User: A phenylalanine sits on a helix in the site I'm studying on acyl carrier protein from Nocardia cyriacigeorgica. How does this nanobody meet it?

Target: MRVAQSAPVPAHGRLAGVPEAQRGEIVLDMVRAQAAAVLGHDSGEDIRPDQRFDEIGFDSLGGVEFRNRLSKTTGVQLPSTLLFDHPTPAAVAALVLAKLAPP

Starting nanobody: QVQLAESGGGLVQAGGSLRLSCAASGRGFSKYSMGWFRQAPGKERDFVAGISRGGRMTYYADSVKGRFTITRDNYKNTLYLQMDSLKPEDTAVYYCKGQEFDSGGTPKDGVWGQGTLVTVSS

Computed backbone of the complex, before any changes:
């Protein structure tokens, strides 16, 4: 059992106090968890960072659900073309990190 | 590596239909995510529709949703755009684009066709 709990807290709260170099792993894990949830998996462990969403079982409806869930969880506005332009969990995580950083 | 050539543009009355084709030559069509973009005079090139390399996921700009349908045939190396219920504001040069990504999901340089003109008269 994992001891750490993540309440329904905006991404900024989950990243508070985390060094910049380590934020990427946390965001990637969030992305993988949301993808797993859309696919009905128990965890993100089977979602490889370099695997394309259209190859792990997403269809267009799954892509919309994923974008909505991730936007809600991270507090980041995400484009409707998210998975067209960012086809892997790693690419999506990079985008989310960029949007969480100051301009 | 892949070369793209659009066809099927022309003049059509408002409310009419056209089907655009984008023929690919060279190798690797099936490895590209494909999209249609359009550029009206004096405007920037805008996204119209996209489709994943396997065809499972499609994407549409809000302005064309419900009227346009993107499909691909990886055996014929061809991308299609069926355009129904055309409006004068759909008038533009339409381009197809192939986009390949590295293993990290970073886009490589895209490949563009030369464009095909669609004119919708009222």
């Amino acid at each position: 059992m994992r001891v750490a709990q993540s309440a329904p807290v905006p991404a900024h709260g989950r990243l508070a106090g985390v060094p910049e170099a380590q934020r990427g792993e946390i965001v990637l894990d969030m992305v993988r968890a949301q993808a797993a949830a859309v696919l009905g998996h128990d965890s993100g462990e089977d979602i490889r960072p370099d695997q394309r969403f259209d190859e792990i079982g997403f269809d267009s409806l799954g892509g919309v659900e994923f974008r909505n869930r991730l936007s809600k969880t991270t507090g980041v506005q995400l484009p409707s073309t998210l998975l067209f332009d960012h086809p892997t969990p790693a690419a999506v995580a990079a985008l989310v990190l960029a949007k969480l950083a100051p301009p | 590596q892949v070369q793209l050539a659009e066809s099927g543009g022309g003049l059509v009355q408002a409310g009419g239909s056209l089907r655009l084709s984008c023929a690919a030559s060279g190798r690797g069509f099936s490895k590209y995510s494909m999209g249609w973009f359009r550029q009206a005079p004096g405007k920037e090139r805008d996204f119209v529709a996209g489709i994943s390399r396997g065809g499972r996921m499609t994407y549409y700009a809000d302005s064309v949703k419900g009227r346009f349908t993107i499909t691909r045939d990886n055996y014929k190396n061809t991308l299609y755009l069926q355009m129904d219920s055309l409006k004068p504001e759909d008038t533009a040069v339409y381009y197809c684009k192939g986009q390949e990504f590295d293993s990290g999901g970073t886009p490589k340089d895209g490949v563009w066709g030369q464009g095909t003109l669609v004119t919708v008269s009222s």

Model: That is target F84, contacted by binder F47 in the framework and Y59 in CDR2. Nearby, binder M57 lies against target L83, F101 rests on target D85 and P87, and R53 pairs with target E55. Numbering is sequential along each chain, not an antibody scheme. All structures and binding changes here come from computer prediction, not from lab measurement.

User: Taking the best design so far as the parent each time, which way does F101M shift affinity?

Model: Sharply downward, by prediction. In the parent, this CDR3 ring lies against target D85 and P87; with methionine, no reliable pose emerges. Flat rings stack well on proline, which a flexible thioether may fail to reproduce.

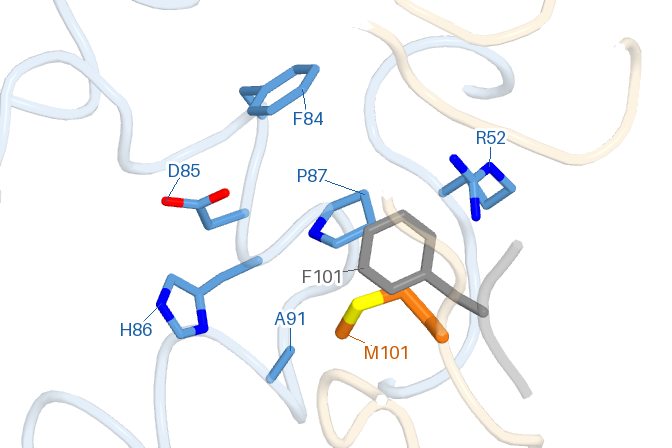
F101M near target D85 and P87, with the old side chain gray, the new one orange and target residues blue. Dashes in these pictures mark polar contacts in a single prediction; the text counts only contacts that most of the models share.

User: Is the Y59K variant worth synthesizing for tighter binding?

Model: No, it is predicted to bind far worse. Binder Y59 covers target L83 and F84 and hydrogen-bonds to the F84 backbone. The lysine variant has no dependable placement, plausibly because a charged chain suits this hydrophobic patch poorly.

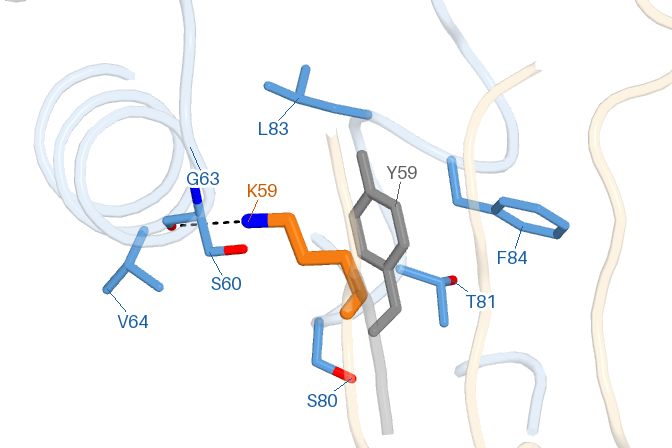
Y59K beside target T81, L83 and F84.

User: What does P107L do to complex formation?

Model: It is predicted to favor it. The CDR3 proline makes no consistent contact, whereas leucine reaches target D85. Binder Q99 also gains packing on target F84 and a hydrogen bond to D85, so the loop may be settling more closely. This variant becomes the parent.

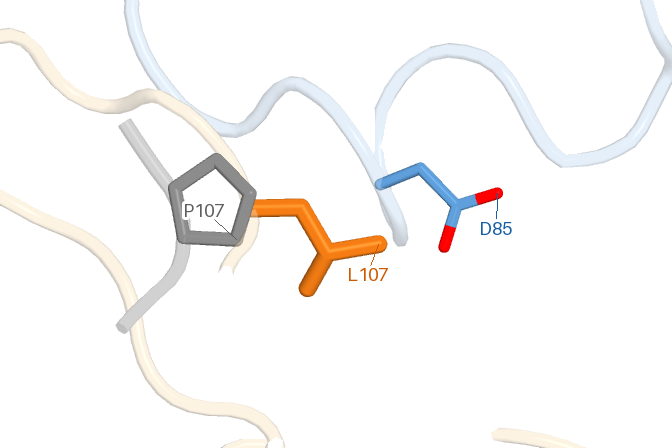
P107L with target D85.

User: Would you expect L107P with D109Y to help engage the target?

Model: No, the pair is expected to hinder engagement severely. It removes the leucine lying on target D85 and changes a CDR3 aspartate with no stable contact, leaving the pose uncertain. The starting design docks with proline at 107, so I suspect the tyrosine contributes, though it is not tested alone.

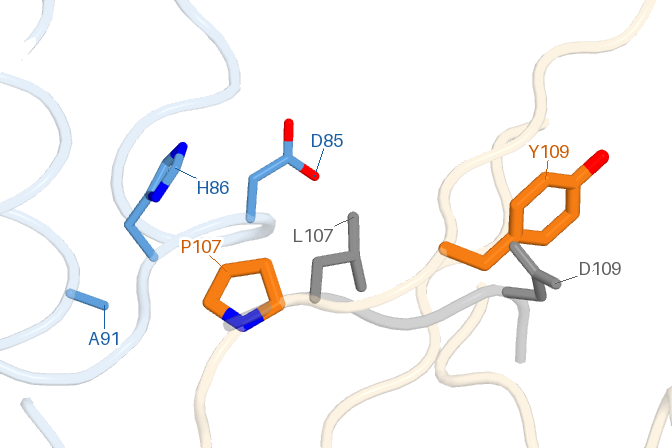
L107P and D109Y with target D85, H86 and A91.

User: Would S33K with Y59F make the binder better?

Model: Probably not; predicted binding is weaker. In CDR1, K33 keeps serine's contact with target F84 and adds a hydrogen bond to its backbone, while binder F59 still covers L83 and F84. But binder R53 loses its salt bridge to target E55, and Q99 loses its hold on F84 and D85. Lysine may be unwelcome near target R52, though either substitution could be responsible.

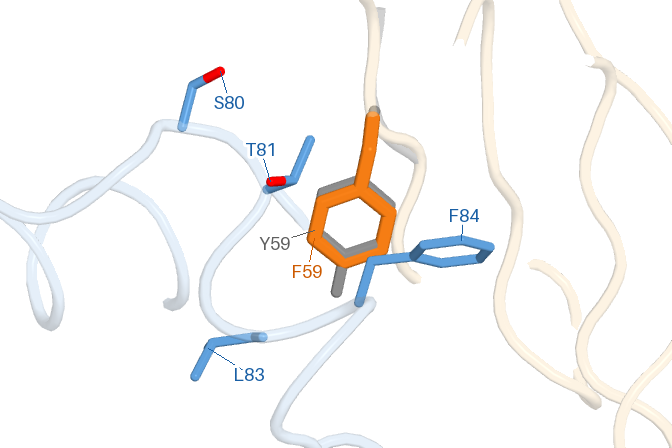
Y59F beside target T81, L83 and F84.

User: What is the expected outcome of F101L with L107I?

Model: Greatly diminished binding, in the model. Both parent residues touch target D85, with F101 also on P87, and the variant finds no convincing pose. Losing the flat ring echoes F101M, but isoleucine's branching near the backbone could also disturb CDR3.

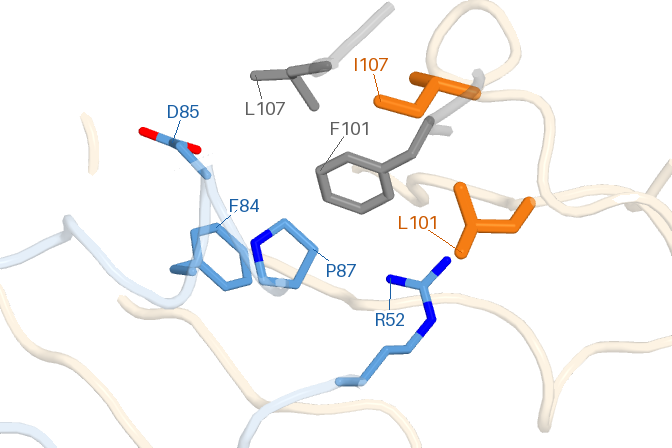
F101L and L107I near target D85 and P87, overlaid on the parent's pose.

User: In which direction does R56T move affinity?

Model: Predicted affinity falls steeply. Binder R56, in CDR2, makes a backbone-to-backbone hydrogen bond with target S60, and the variant cannot be placed reliably. Threonine could make that bond too, so this contact does not explain the loss. In the starting design R56 bonds to the backbone of target D54, G57 and F58, hinting at a role for its long side chain.

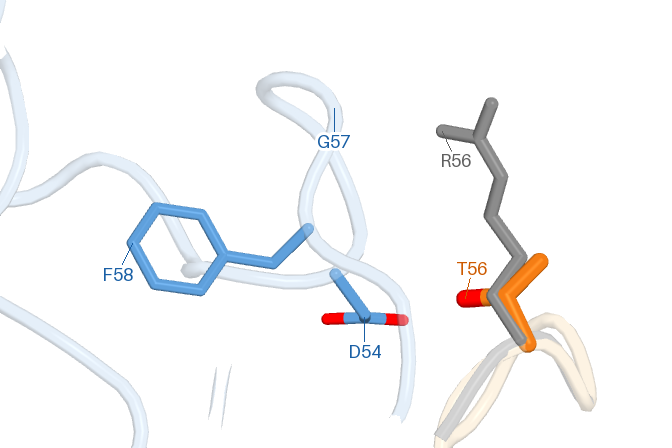
R56T near target D54, G57 and F58, overlaid on the parent's pose.

User: Is I51F with R53K worth making?

Model: No, it is predicted to bind much more weakly. In CDR2, I51 only grazes target F84, while R53 lies against target R52 and forms a salt bridge with E55. No trustworthy pose remains. Arginines can stack despite their like charges, which lysine does poorly; alternatively, the added ring may distort CDR2.

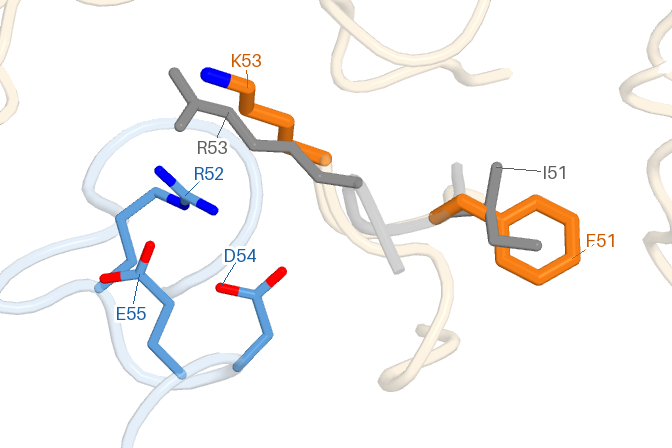
I51F and R53K with target R52, D54 and E55.

User: How does F101M affect complex formation now that the parent carries L107?

Model: It is predicted to be strongly disfavored again. The ring's contacts with target D85 and P87 give way to an uncertain pose, so the leucine apparently cannot compensate.

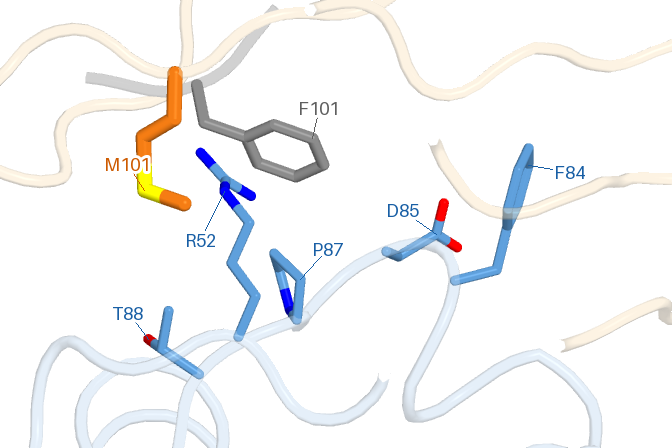
F101M near target D85 and P87, overlaid on the parent's pose.

User: Should G50L with Q99W help engagement?

Model: No, the model has them hindering it badly. Binder G50 in CDR2 just brushes target F84, and Q99 rests on F84 while hydrogen-bonding to D85. The variant has no credible docking. Two larger side chains may crowd the space F84 occupies, though their effects cannot be separated.

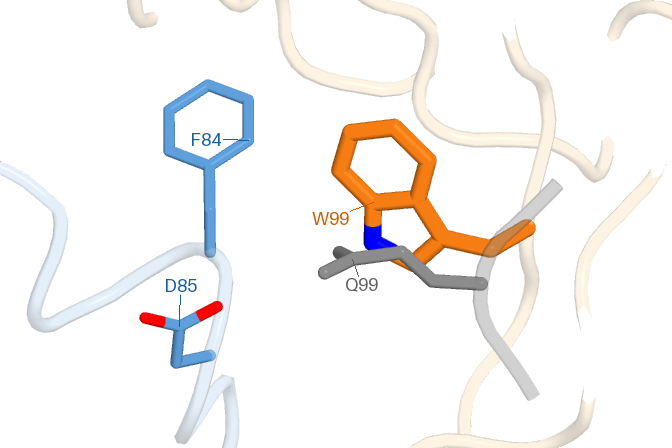
Q99W beside target F84 and D85.

User: Does L107S improve the binder?

Model: Probably not; modelled binding is worse. Serine gives up leucine's contact with target D85, and binder Q99 lets go of F84 and D85. Hydrogen bonds appear from binder S52 and G54 to target D54, and from Y59 to the F84 backbone, but evidently do not make up for it. Leucine's bulk may help seat CDR3.

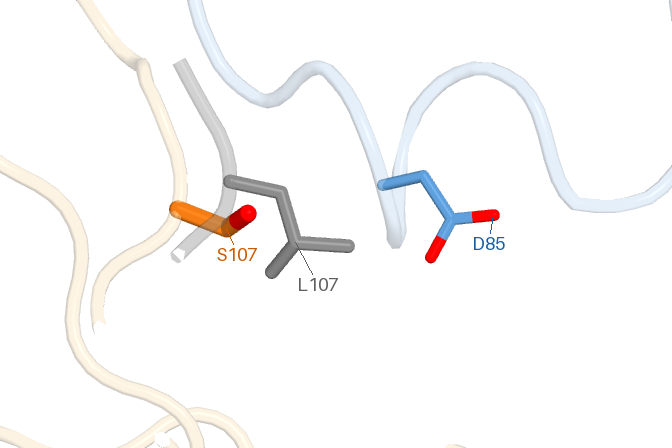
L107S with target D85.

User: What binding outcome is expected for G35N with G50T?

Model: A large predicted loss. These glycines, in CDR1 and CDR2, each lightly touch target F84, and replacing them leaves no well-defined pose. Having no side chains, they may leave room for the target's ring, although neither is tested alone.

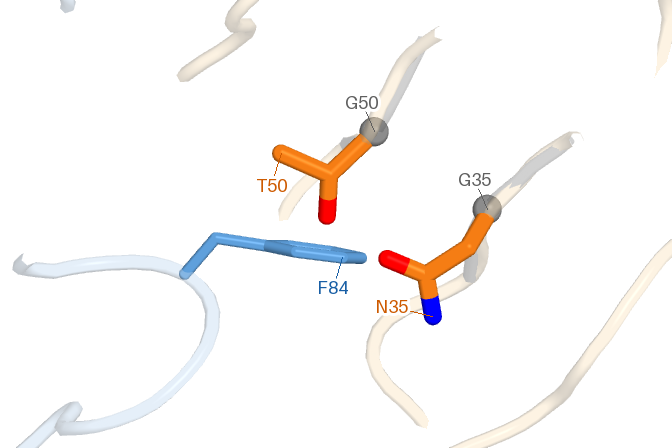
G35N and G50T around target F84, overlaid on the parent's pose.

User: Which way do R56K and Y59K together shift affinity?

Model: Far downward, the prediction says. The parent has R56 backbone-bonded to target S60 and Y59 on L83 and F84; the variant lacks a reliable pose. Y59K alone does the same to the starting design, so this says little about lysine at 56.

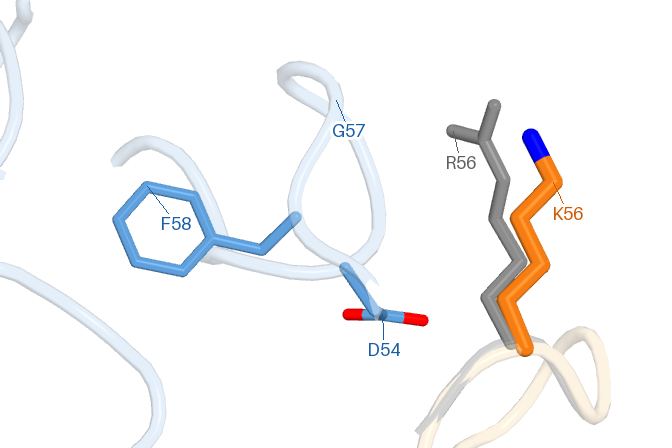
R56K near target D54, G57 and F58, overlaid on the parent's pose.

User: Is G54K worth synthesizing?

Model: Probably not; predicted binding is about the same. Glycine and lysine at this CDR2 position both merely skim target D54. No salt bridge forms despite the opposite charges, perhaps because the lysine stays in solvent. The parent is unchanged.

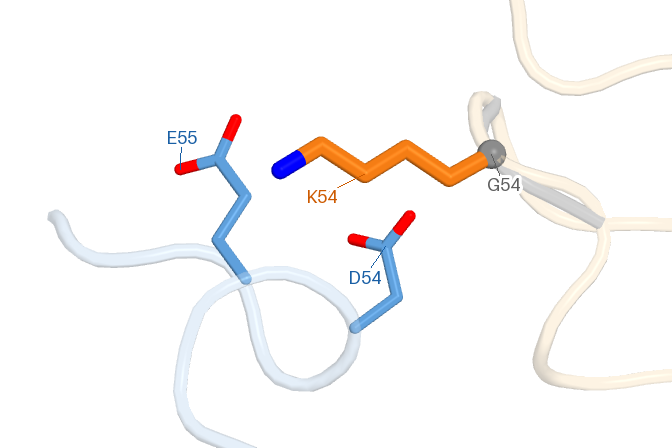
G54K near target D54 and E55.

User: What is the effect of Y59W with G110E on complex formation?

Model: It is predicted to be favored. Tryptophan keeps tyrosine's contacts with target L83 and F84 and extends to T81. Binder Q99 trades its hydrogen bond to D85 for one to the F84 backbone, and L107 comes off D85. Position 110, in CDR3, has no lasting contact before or after, so the broader ring is the likelier cause, though not isolated. Both substitutions pass into the parent.

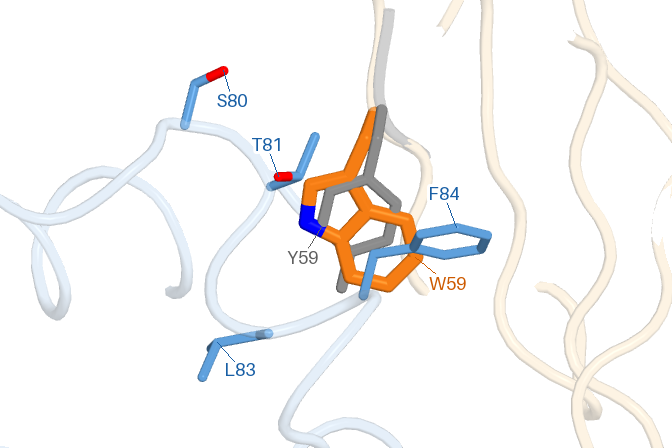
Y59W against target T81, L83 and F84.

User: Would you expect S33D with G104N to help engagement?

Model: Yes, they are predicted to help. Binder S33 has only a glancing contact with target F84, whereas D33 forms a salt bridge with target R52. In CDR3, N104 stays at the fringe of target T88, A90 and A91, as glycine does. The charge pair is the plausible explanation, consistent with the weaker S33K variant, but neither change at 33 comes alone. This variant is the new parent.

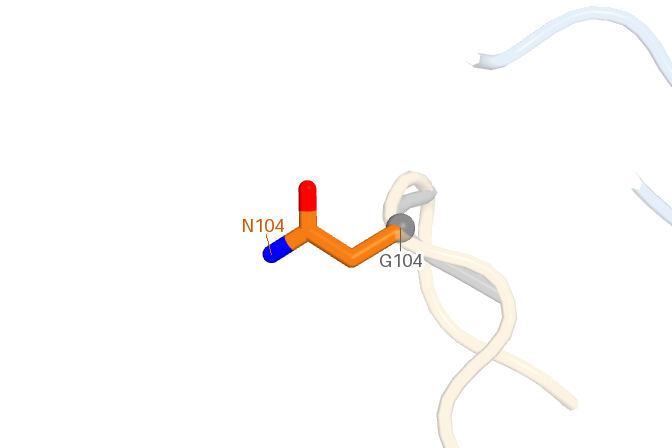
G104N, with no target residue close enough to be drawn.

User: Would F101R with S103A make the binder better?

Model: Probably not; predicted binding is roughly unchanged. Arginine preserves the packing on target D85 and P87, adding a salt bridge to D85 and a hydrogen bond to its backbone. Where binder S103 hardly meets target D50 and T88, alanine rests on D50 and bonds through its backbone to T88. Arginine's flat, charged tip may replace the ring in a way methionine and leucine cannot. The extra contacts bring no net gain, so the parent stays.

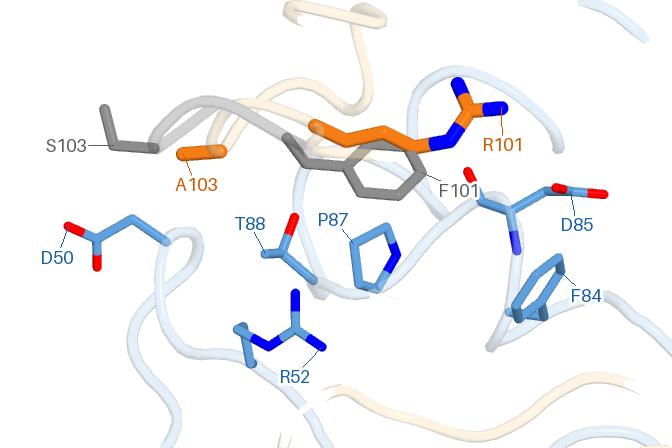
F101R and S103A with target D50, D85, P87 and T88.

User: What is the expected outcome of M57N?

Model: Much weaker predicted binding. In CDR2, methionine spans target D54, F58, D59 and L83. Asparagine keeps only the two aspartates, and binder T58 loses a hydrogen bond to target S60. The shorter, polar side chain seems unable to fill the hydrophobic space by F58 and L83.

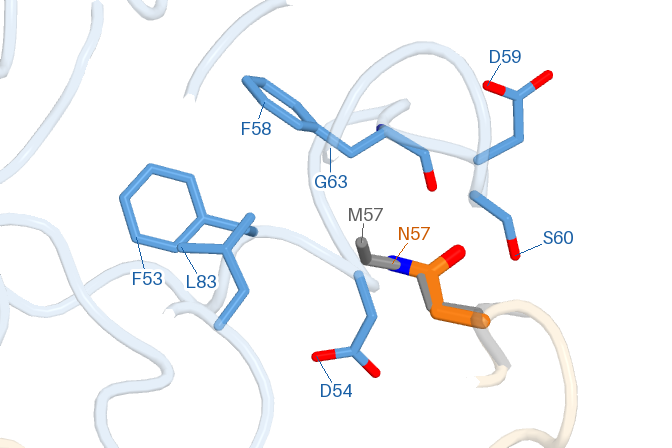
M57N among target D54, F58, D59 and L83.

User: Which design is best overall, and what does this target want?

Model: The best carries S33D, Y59W, G104N, P107L and G110E. It has a confidently modelled interface and is predicted to bind far better than the start.

Final nanobody: QVQLAESGGGLVQAGGSLRLSCAASGRGFSKYDMGWFRQAPGKERDFVAGISRGGRMTWYADSVKGRFTITRDNYKNTLYLQMDSLKPEDTAVYYCKGQEFDSNGTLKDEVWGQGTLVTVSS

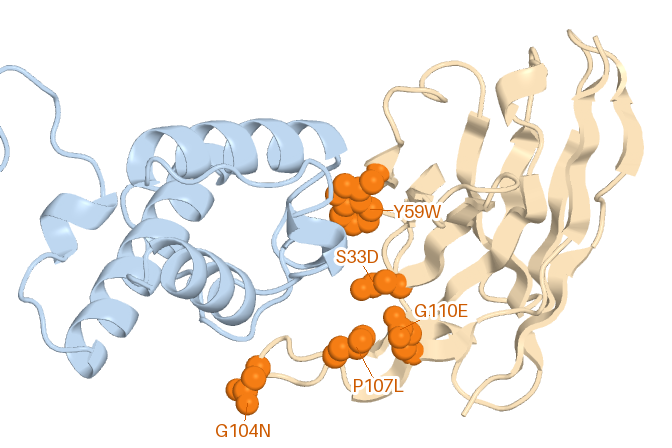
The whole final complex, target pale blue and binder pale orange, with side chains that differ from the start as orange spheres.

The predictions favor a hydrophobic cover for target T81, L83 and F84: binder F47, a broad aromatic such as tryptophan at 59, and methionine at 57 reaching over to target F58. Binder Q99 holds F84 by packing and a backbone hydrogen bond, and the glycines at 35 and 50 seem best left small.

Against target D85 and P87, they favor a large, flat group at binder 101: phenylalanine, or arginine at least when paired with A103. Leucine at 107 beats proline or serine, even though its direct contact does not last. On the polar side, the favored design pairs binder D33 with target R52 and binder R53 with target E55, keeps R56, and has binder S52 against target D54 and T58 bonded to target S60.

The predictions argue against lysine at binder 59, asparagine at 57, threonine at 56 and methionine at 101, and less directly against lysine at 33 or added bulk crowding target F84.